The surface of ribonuclease VapC covered by this antibody Fv combined helices bearing tyrosines, aliphatic groups and scattered charges with loops rich in aspartate. All structures and binding effects here were predicted by a model, not measured in experiments.

Target: MKYVVDANIILSGLIADSMTRRLLVELEDGLLTPAYVYDEIGAYTEMVSEKAGLSPVGVEELIELLFERIDVVPRPVVLDSLQEAARIMRNTDPDDAVYLAAAIERDAHLWSDDSDYDEQDAVPVARTDDIVERFEQQISEL

Starting Fv: VH: QVQLQETGGGLVQPGASMKLSCKASGFTITSYKIYWVRQRPGQGLEWVAWILAEYDLTDYNDKVKGRATITRDTSSNTAYLQMSSLTSEDTAVYYCARGFGALDYWGQGTTVTVSS VL: DIVLTQTPLTLPVSPGQRATISCRASQSLDRKGRKLLQWYQQKPGQPPKLLVYWASNLASGVPARFSGSGSGTDFTLTIHPVEPEDFATYFCQQSEKGRLTFGGGTKLEIK

In silico complex, binder last:
């Protein structure tokens, strides 16, 4: 299974040593995100450093480690479906269209806790609780 | 050092068009949204438009939709705001800023005065 | 559009005292543990300066005497102790759905 993750999920995993962080590191399913998310996460390194109790260098290292697991969806691929995704998401934040376009082009599910994606049927949406359930199945098969 | 510099303000006649520039240095505009925010005399702050420069994805305040266009030139690291059909209600200081909802760096602003 | 209502419009305080500024939103700004509310300071002839983002996170270089709090529709900026350089106008701002709106402003004045 492939999941496009949004910036809020990644930030949640960076801030705390939590179930979300464990899912980002240990889930066997493929993880994807649009390229600009890397830049957005980078803008919050000082906040993450404070909340996570890590040095700024330690935050940068954790981000690099996560992005070895998370495949970046190239800009040209996102652009191929961006206009259609924007039409689908017309009543939400336009940034939501970037994630939807990436998921369409990669035949992936969206991993997001944002209810804005309830407005669309182009791709399946998994909440963090759904991902926890899938991870529990993964562990039980060891 | 992060800097944003607005140019293109000045005195314009009602019904005319304007084009403002926002030159960025110390960062690449494709790493951020670039916002235009204006402040009318005796009024508060009003968001005009933003562009997510990586994807050329834009949004506009309903008050300017249809007569405003925000663009960028990634090679010159510059964003632009073009507005047509100007009225005295468009008289303001125009700021550009960067961020993701929270605007952490702002330019010094450029003043647009629409004569009555 | 989400309307932000700031109170008071003018806040006279003496240096060393506590200043408390309120911002009320016409709908909730809570989004999955994020509170999409920012605070800015503006002095005459200058652009706004970001103080607080996501309700309670201090922006880089902002002194610890500034703090933000709140959730849902009710948010507060607190300055304690007020210093002479803090006399300025303060704006709240929301970023829900990428459609920014600002409060009307609160002018902090020397008493």
């Amino acid at each position: 299974m492939k999941y496009v993750v949004d910036a809020n999920i990644i930030l949640s995993g960076l801030i705390a040593d939590s179930m979300t962080r464990r899912l980002l590191v240990e889930l066997e399913d493929g993880l994807l995100t649009p390229a600009y998310v890397y830049d957005e996460i980078g803008a919050y390194t000082e906040m993450v450093s404070e909340k996570a109790g890590l040095s700024p260098v330690g935050v940068e290292e954790l981000i690099e480690l996560l992005f070895e697991r998370i495949d970046v969806v190239p800009r040209p691929v996102v652009l191929d479906s961006l206009q259609e995704a924007a039409r689908i998401m017309r009543n939400t934040d336009p940034d939501d269209a970037v994630y939807l376009a990436a998921a369409i082009e990669r035949d992936a599910h969206l991993w997001s806790d944002d209810s804005d994606y309830d407005e669309q049927d182009a791709v399946p949406v998994a909440r963090t609780d759904d991902i926890v359930e899938r991870f529990e199945q993964q562990i039980s098969e060891l | 050092q992060v800097q944003l510099q607005e140019t293109g303000g000045g005195l314009v006649q009602p019904g005319a068009s304007m084009k403002l520039s926002c030159k960025a240095s110390g960062f690449t505009i494709t790493s951020y949204k670039i916002y235009w925010v204006r402040q009318r005399p005796g009024q508060g702050l009003e968001w005009v438009a933003w562009i997510l420069a990586e994807y050329d994805l834009t949004d506009y305040n309903d008050k300017v939709k249809g007569r405003a266009t925000i663009t960028r030139d990634t090679s010159s690291n510059t964003a632009y705001l073009q507005m047509s059909s100007l009225t005295s209600e468009d008289t303001a200081v125009y700021y550009c800023a960067r961020g993701f909802g929270a605007l952490d760096y702002w330019g010094q602003g450029t003043t647009v005065t629409v004569s009555s | 559009d989400i309307v932000l209502t700031q109170t008071p419009l003018t806040l006279p305080v003496s240096p060393g005292q506590r200043a408390t500024i309120s911002c009320r939103a016409s709908q909730s700004l809570d989004r999955k543990g994020r509170k999409l509310l920012q605070w800015y300071q503006q002095k005459p002839g200058q652009p706004p300066k970001l103080l607080v983002y996501w309700a309670s996170n201090l922006a880089s270089g902002v002194p610890a005497r500034f703090s933000g709090s709140g959730s849902g529709t009710d948010f507060t900026l607190t300055i304690h102790p007020v210093e002479p350089e803090d006399f300025a106008t303060y704006f709240c701002q929301q970023s829900e759905k990428g459609r920014l709106t600002f409060g009307g402003g609160t002018k902090l004045e020397i008493k």

H: and L: mark the binder's heavy and light chains, and unprefixed residues belong to the target. Numbering is sequential along each chain. Each variant was built on the best design so far, called the reference, and compared with it.

The first variant was H:D59F/L:N57D. H:D59 in CDR-H2 had rested against P94, and L:N57 in CDR-L2 had hydrogen-bonded to K51. The result was a better predicted binder, and both changes entered the reference. H:F59 kept the proline contact, L:D57 formed a salt bridge with K51, and the L:G98 backbone gained a hydrogen bond to D93. A nonpolar ring plausibly suited proline, as an acid suited lysine, but their contributions could not be separated.

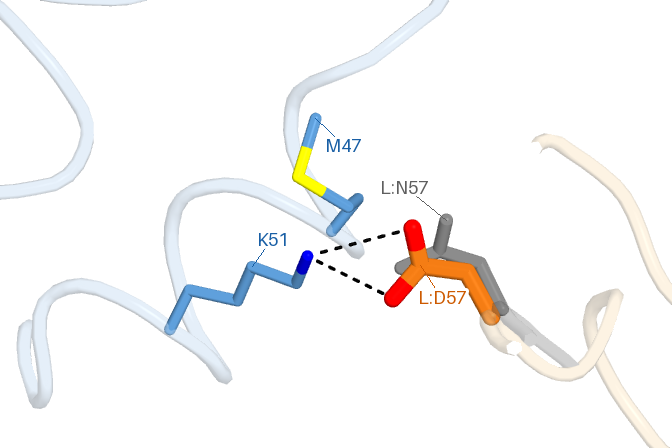
L:N57D beside M47 and K51, with the old side chain gray, the new one orange and target residues blue. Each close-up shows one of several predicted models, with close polar atoms joined by dashes; the text counts only contacts that most of the models share.

H:F100K/L:R31P replaced a CDR-H3 ring lying against Y36, E40 and A43, and a CDR-L1 arginine paired with D114 and D116. It was predicted to be very harmful. The lysine hydrogen-bonded to the D39 backbone but left Y36, while the proline made no lasting contact. Losing both aromatic packing and salt bridges probably outweighed new charge pairs elsewhere.

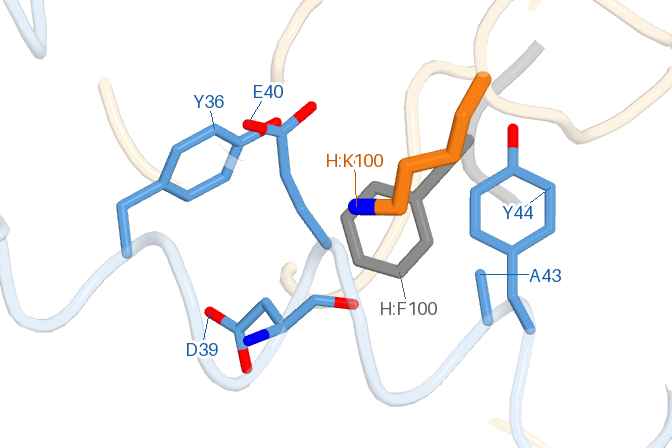
H:F100K with Y36, D39, E40, A43 and Y44.

In H:S31D/L:R34W, the original CDR-H1 serine had touched D39, and the CDR-L1 arginine had only grazed N8, L11, S12 and I15. This was a much poorer predicted binder and could not be placed reliably on the target. Repulsion from D39 or the bulk of tryptophan may have been responsible.

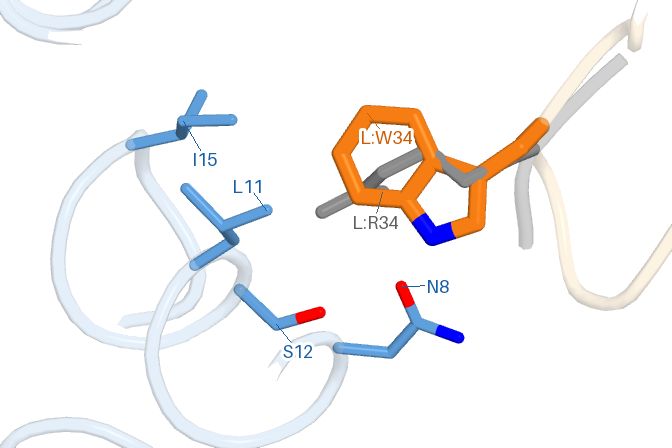
L:R34W near N8, L11, S12 and I15.

H:S31D/L:K32I repeated the change beside D39 and removed a CDR-L1 lysine that touched N8 and formed a salt bridge with D114. The pair was predicted to destabilize the complex greatly. H:D31 sat close to the like-charged D39, and the isoleucine lay against D113. Both seemed poor partners for acidic surroundings.

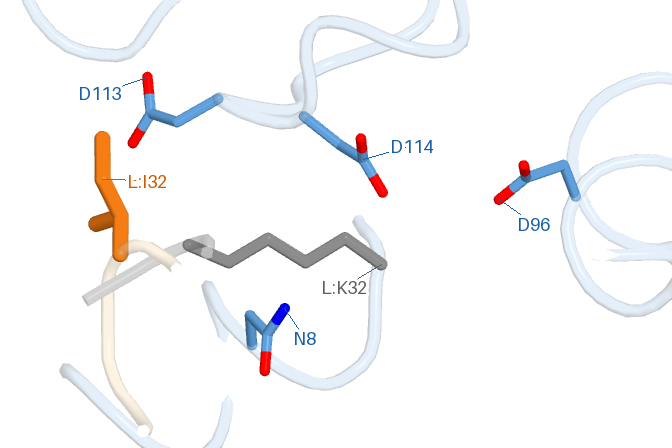
L:K32I with N8, D96, D113 and D114.

H:K33Q/H:L52V altered the CDR-H1 lysine paired with D95 and the CDR-H2 leucine touching Y36. A far poorer predicted binder resulted. Glutamine hydrogen-bonded to D95 and valine still reached Y36, but the binding pose moved. The lost charge and shorter nonpolar side chain may have loosened the fit.

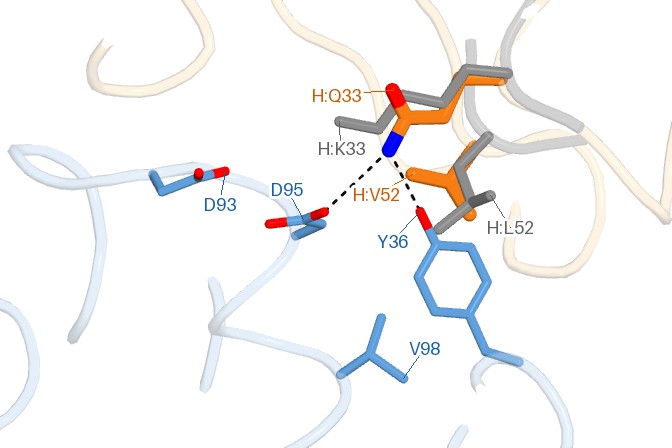
H:K33Q/H:L52V with Y36, D93, D95 and V98.

H:F100Y/L:D57N added a hydroxyl to the ring against Y36, E40 and A43, and reverted the aspartate paired with K51. This was predicted to be harmful. Tyrosine preserved the ring's contacts, while asparagine touched M47 and offered K51 only a hydrogen bond. The missing salt bridge was the simplest explanation, though the hydroxyl could also have carried a cost.

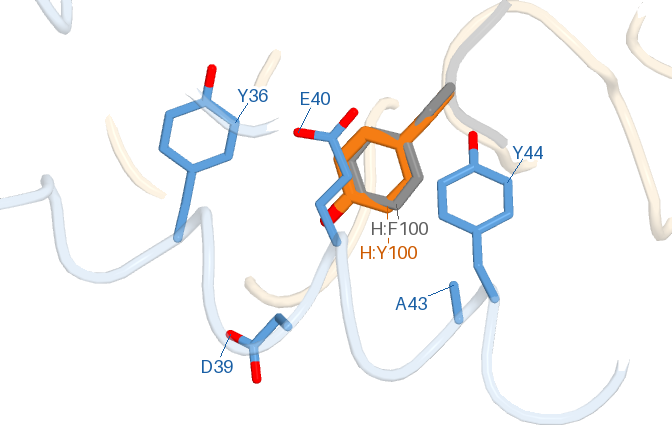
H:F100Y among Y36, D39, E40, A43 and Y44.

With H:K33Y/L:R34H, the changes fell on the lysine bridging to D95 and the arginine skimming the helix around L11. The variant was predicted to be strongly destabilizing. No dependable pose emerged, so blaming the loss of positive charge near D95 remained a guess.

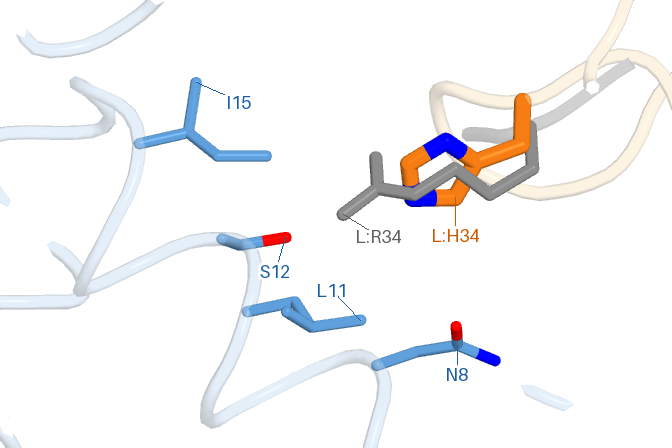
L:R34H overlaid on the reference pose, near N8, L11, S12 and I15.

H:F100L/L:R34N exchanged the ring on Y36, E40 and A43 along with that same peripheral arginine. It was a much poorer predicted binder. Leucine held Y36 and E40 but lost A43, and asparagine only brushed N8. Leucine perhaps covered the helix less well than a flat ring, although L:R34 may have mattered more than its faint contacts suggested.

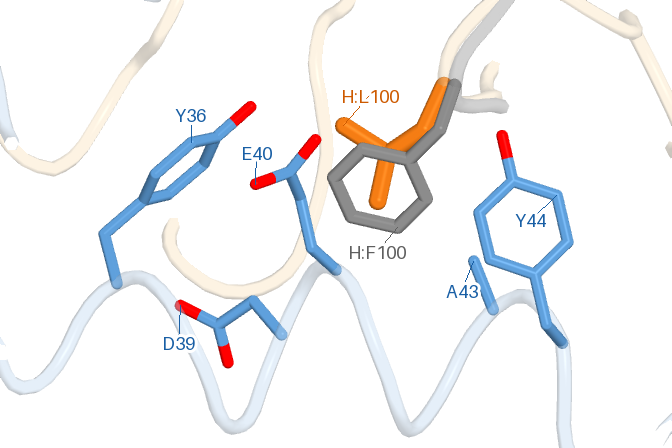
H:F100L with Y36, D39, E40, A43 and Y44.

H:Y55V/H:F100Y involved two aromatics: the CDR-H2 tyrosine nestled among Y36, R75, V78, L79 and V98, and the phenylalanine against Y36, E40 and A43. The combination was predicted to be very harmful, and its placement was uncertain. Valine was probably too small to fill the tyrosine's largely nonpolar site.

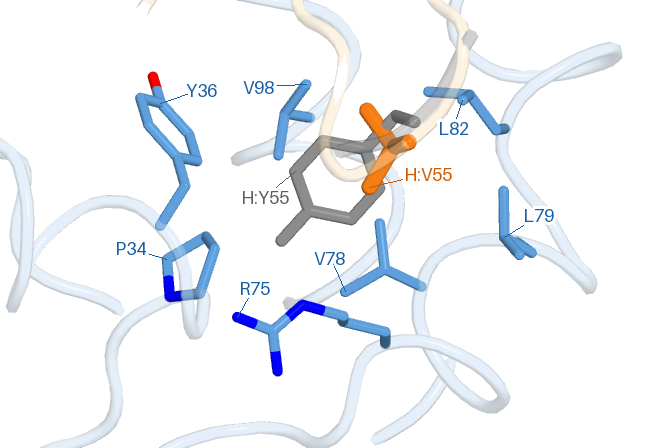
H:Y55V with P34, Y36, R75, V78, L79, L82 and V98.

H:Y55W/L:D57Q enlarged the ring in that site and neutralized the salt-bridge partner of K51. It was predicted to destabilize the complex severely. Tryptophan kept the tyrosine's neighbors and added L82, but glutamine touched only M47, and H:S31 lost D39. Wider packing apparently did not repay those losses, or the larger ring itself fitted poorly.

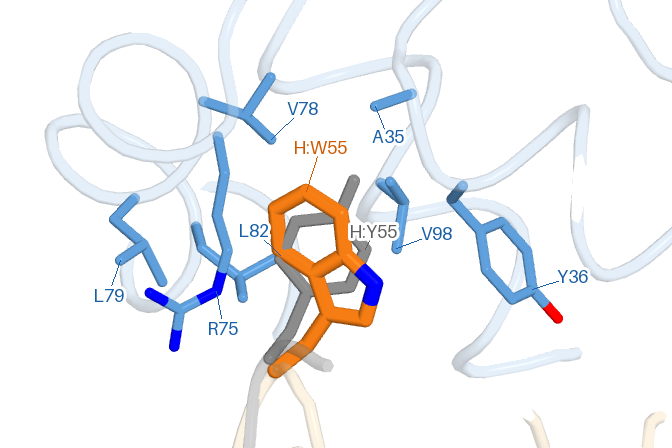
H:Y55W among A35, Y36, R75, V78, L79, L82 and V98.

In H:W50Y/L:K97V, the CDR-H2 tryptophan had lain on P94, while the CDR-L3 lysine had hovered near N91 through P94 and D116. This gave a poorer predicted binder. Tyrosine kept P94 and hydrogen-bonded to D93, valine found no steady partner, and L:R31 lost its bridge to D116. Weaker attraction to the acidic loops or a smaller ring on the proline could have explained it.

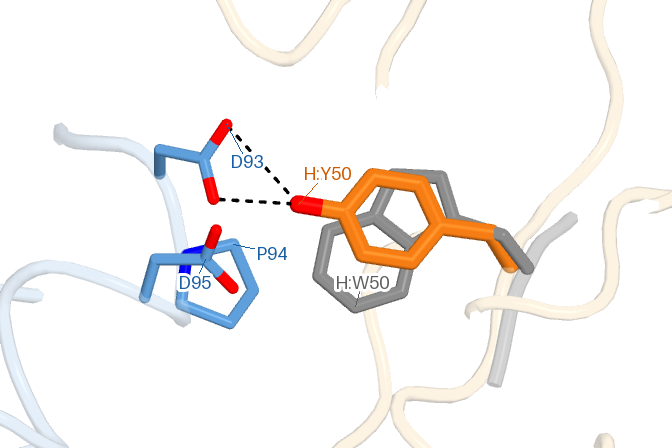
H:W50Y beside D93, P94 and D95.

H:K33R/H:W50R put arginines in place of the lysine on D95 and the tryptophan on P94. The changes were predicted to be harmful. Both arginines formed salt bridges with D95, and H:R50 also paired with D93, but neither H:R50 nor H:L57 now covered P94. Extra charge pairs seemingly could not replace nonpolar packing on the proline.

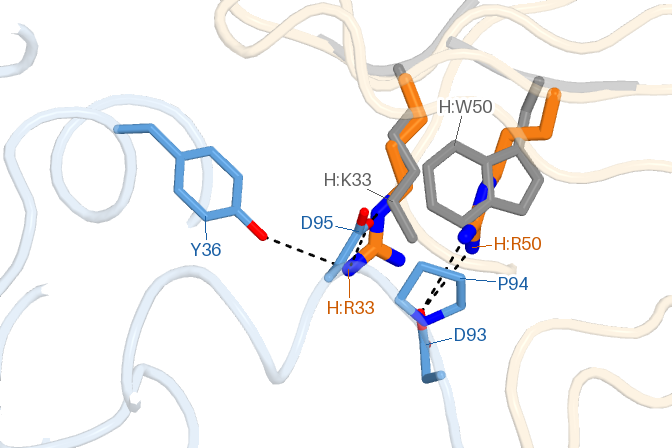
H:K33R/H:W50R with Y36, D93, P94 and D95.

H:L52I/L:K32N changed the leucine against Y36 and the lysine touching N8 and bridging to D114. This variant was predicted to stabilize the complex and became the reference, with both changes kept. Isoleucine stayed on Y36, asparagine hydrogen-bonded to D114, and a backbone hydrogen bond appeared between H:K33 and Y36. A neutral polar partner apparently sufficed for D114, and isoleucine may have refined the packing, but neither change was tested alone.

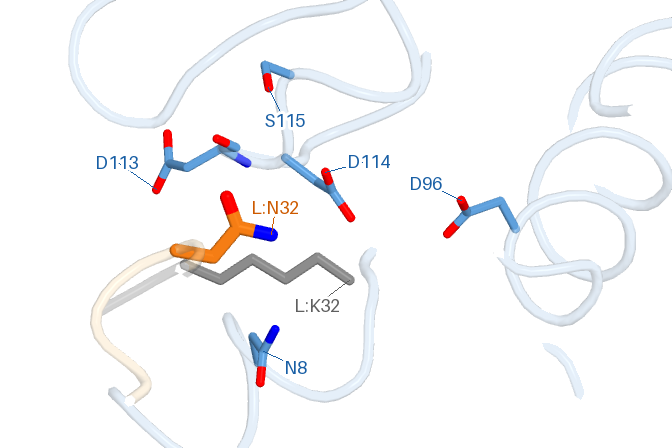
L:K32N with N8, D96, D113, D114 and S115.

H:F100N/L:S60Y replaced the ring on Y36, E40 and A43 and the CDR-L2 serine hydrogen-bonded to E46. It was a far poorer predicted binder than the new reference, with no trustworthy pose. A small amide probably could not stand in for the ring, and tyrosine may have crowded E46.

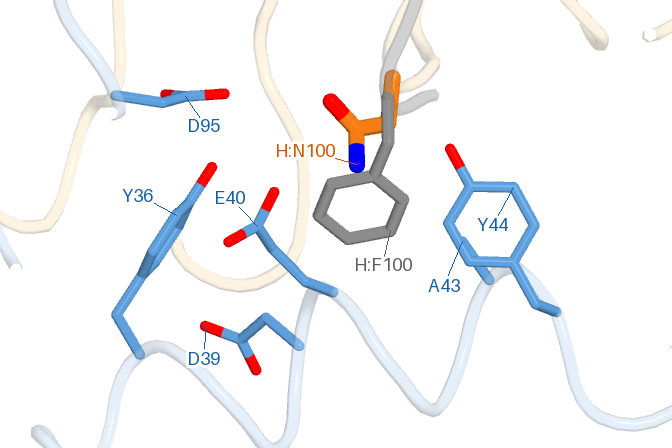
H:F100N with Y36, D39, E40, A43, Y44 and D95.

L:Y53F/L:G98L altered a framework tyrosine resting on Y44 and M47 and a CDR-L3 glycine now only lightly touching D93. The pair was predicted to be highly destabilizing, and its contacts could not be read with confidence. Leucine may have lacked room or strained the loop, though the lost hydroxyl could also have mattered.

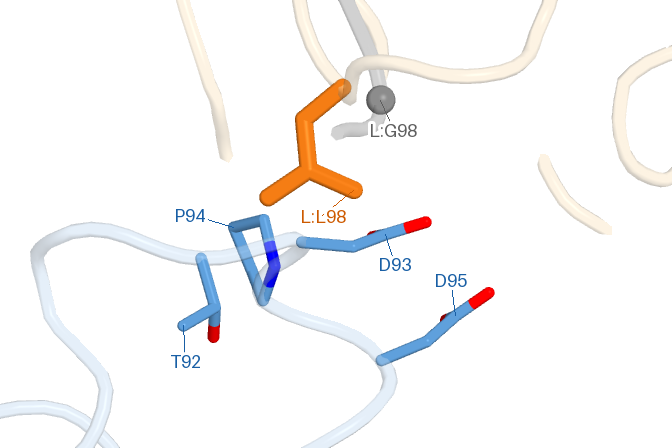
L:G98L overlaid on the reference pose, beside T92, D93, P94 and D95.

H:T30S/H:S31P changed neighbors in CDR-H1, where threonine had grazed Y36 and D39 and serine had sat against D39. This was predicted to be very harmful, leaving the binding pose unresolved. Proline restricts the backbone and removes its amide hydrogen, so it may have distorted the loop.

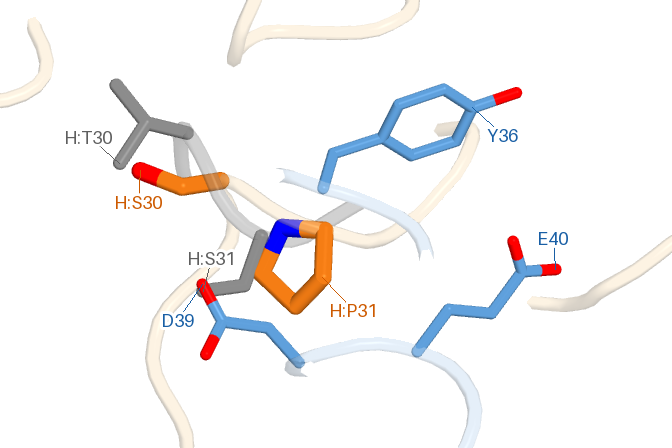
H:T30S/H:S31P near Y36, D39 and E40.

The best design overall carried H:L52I/H:D59F/L:K32N/L:N57D. It was a better predicted binder than the starting Fv, with an interface modelled at moderate confidence.

Final Fv: VH: QVQLQETGGGLVQPGASMKLSCKASGFTITSYKIYWVRQRPGQGLEWVAWIIAEYDLTFYNDKVKGRATITRDTSSNTAYLQMSSLTSEDTAVYYCARGFGALDYWGQGTTVTVSS VL: DIVLTQTPLTLPVSPGQRATISCRASQSLDRNGRKLLQWYQQKPGQPPKLLVYWASDLASGVPARFSGSGSGTDFTLTIHPVEPEDFATYFCQQSEKGRLTFGGGTKLEIK

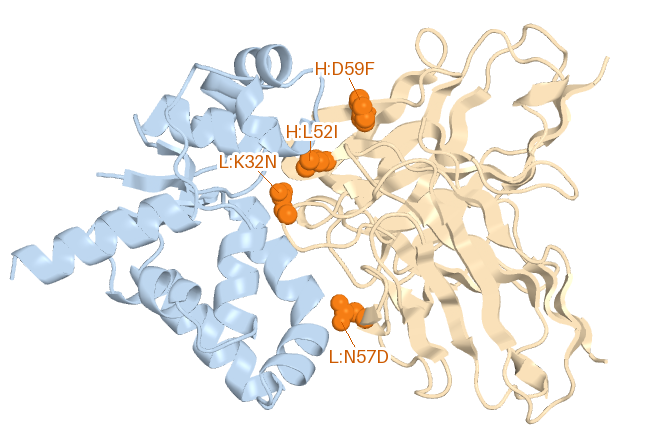
The final complex, with the target pale blue, the binder pale orange and side chains differing from the start as orange spheres.

Because every variant combined changes, the preferences at individual positions remained inferences. On the helices, the predictions favored nonpolar cover: phenylalanine at H:100 against Y36, E40 and A43, tyrosine at H:55 among Y36, V78 and V98, and isoleucine at H:52, with L:Y53 and L:W54 on Y44 and M47. The loop proline P94 was best served by H:W50, H:L57 and H:F59.

Around that packing, they favored matched polar partners: lysine at H:33 for D95, arginine at L:31 for D114 and D116, asparagine at L:32 for D114, and aspartate at L:57 for K51. They also favored keeping L:R34 and the small residues H:S31, L:S60 and L:G98. The changes they argued against were an acid or proline at H:31, a hydrophobe at L:32, resizing the rings at H:55 and H:100, and trading aromatic packing for extra charge.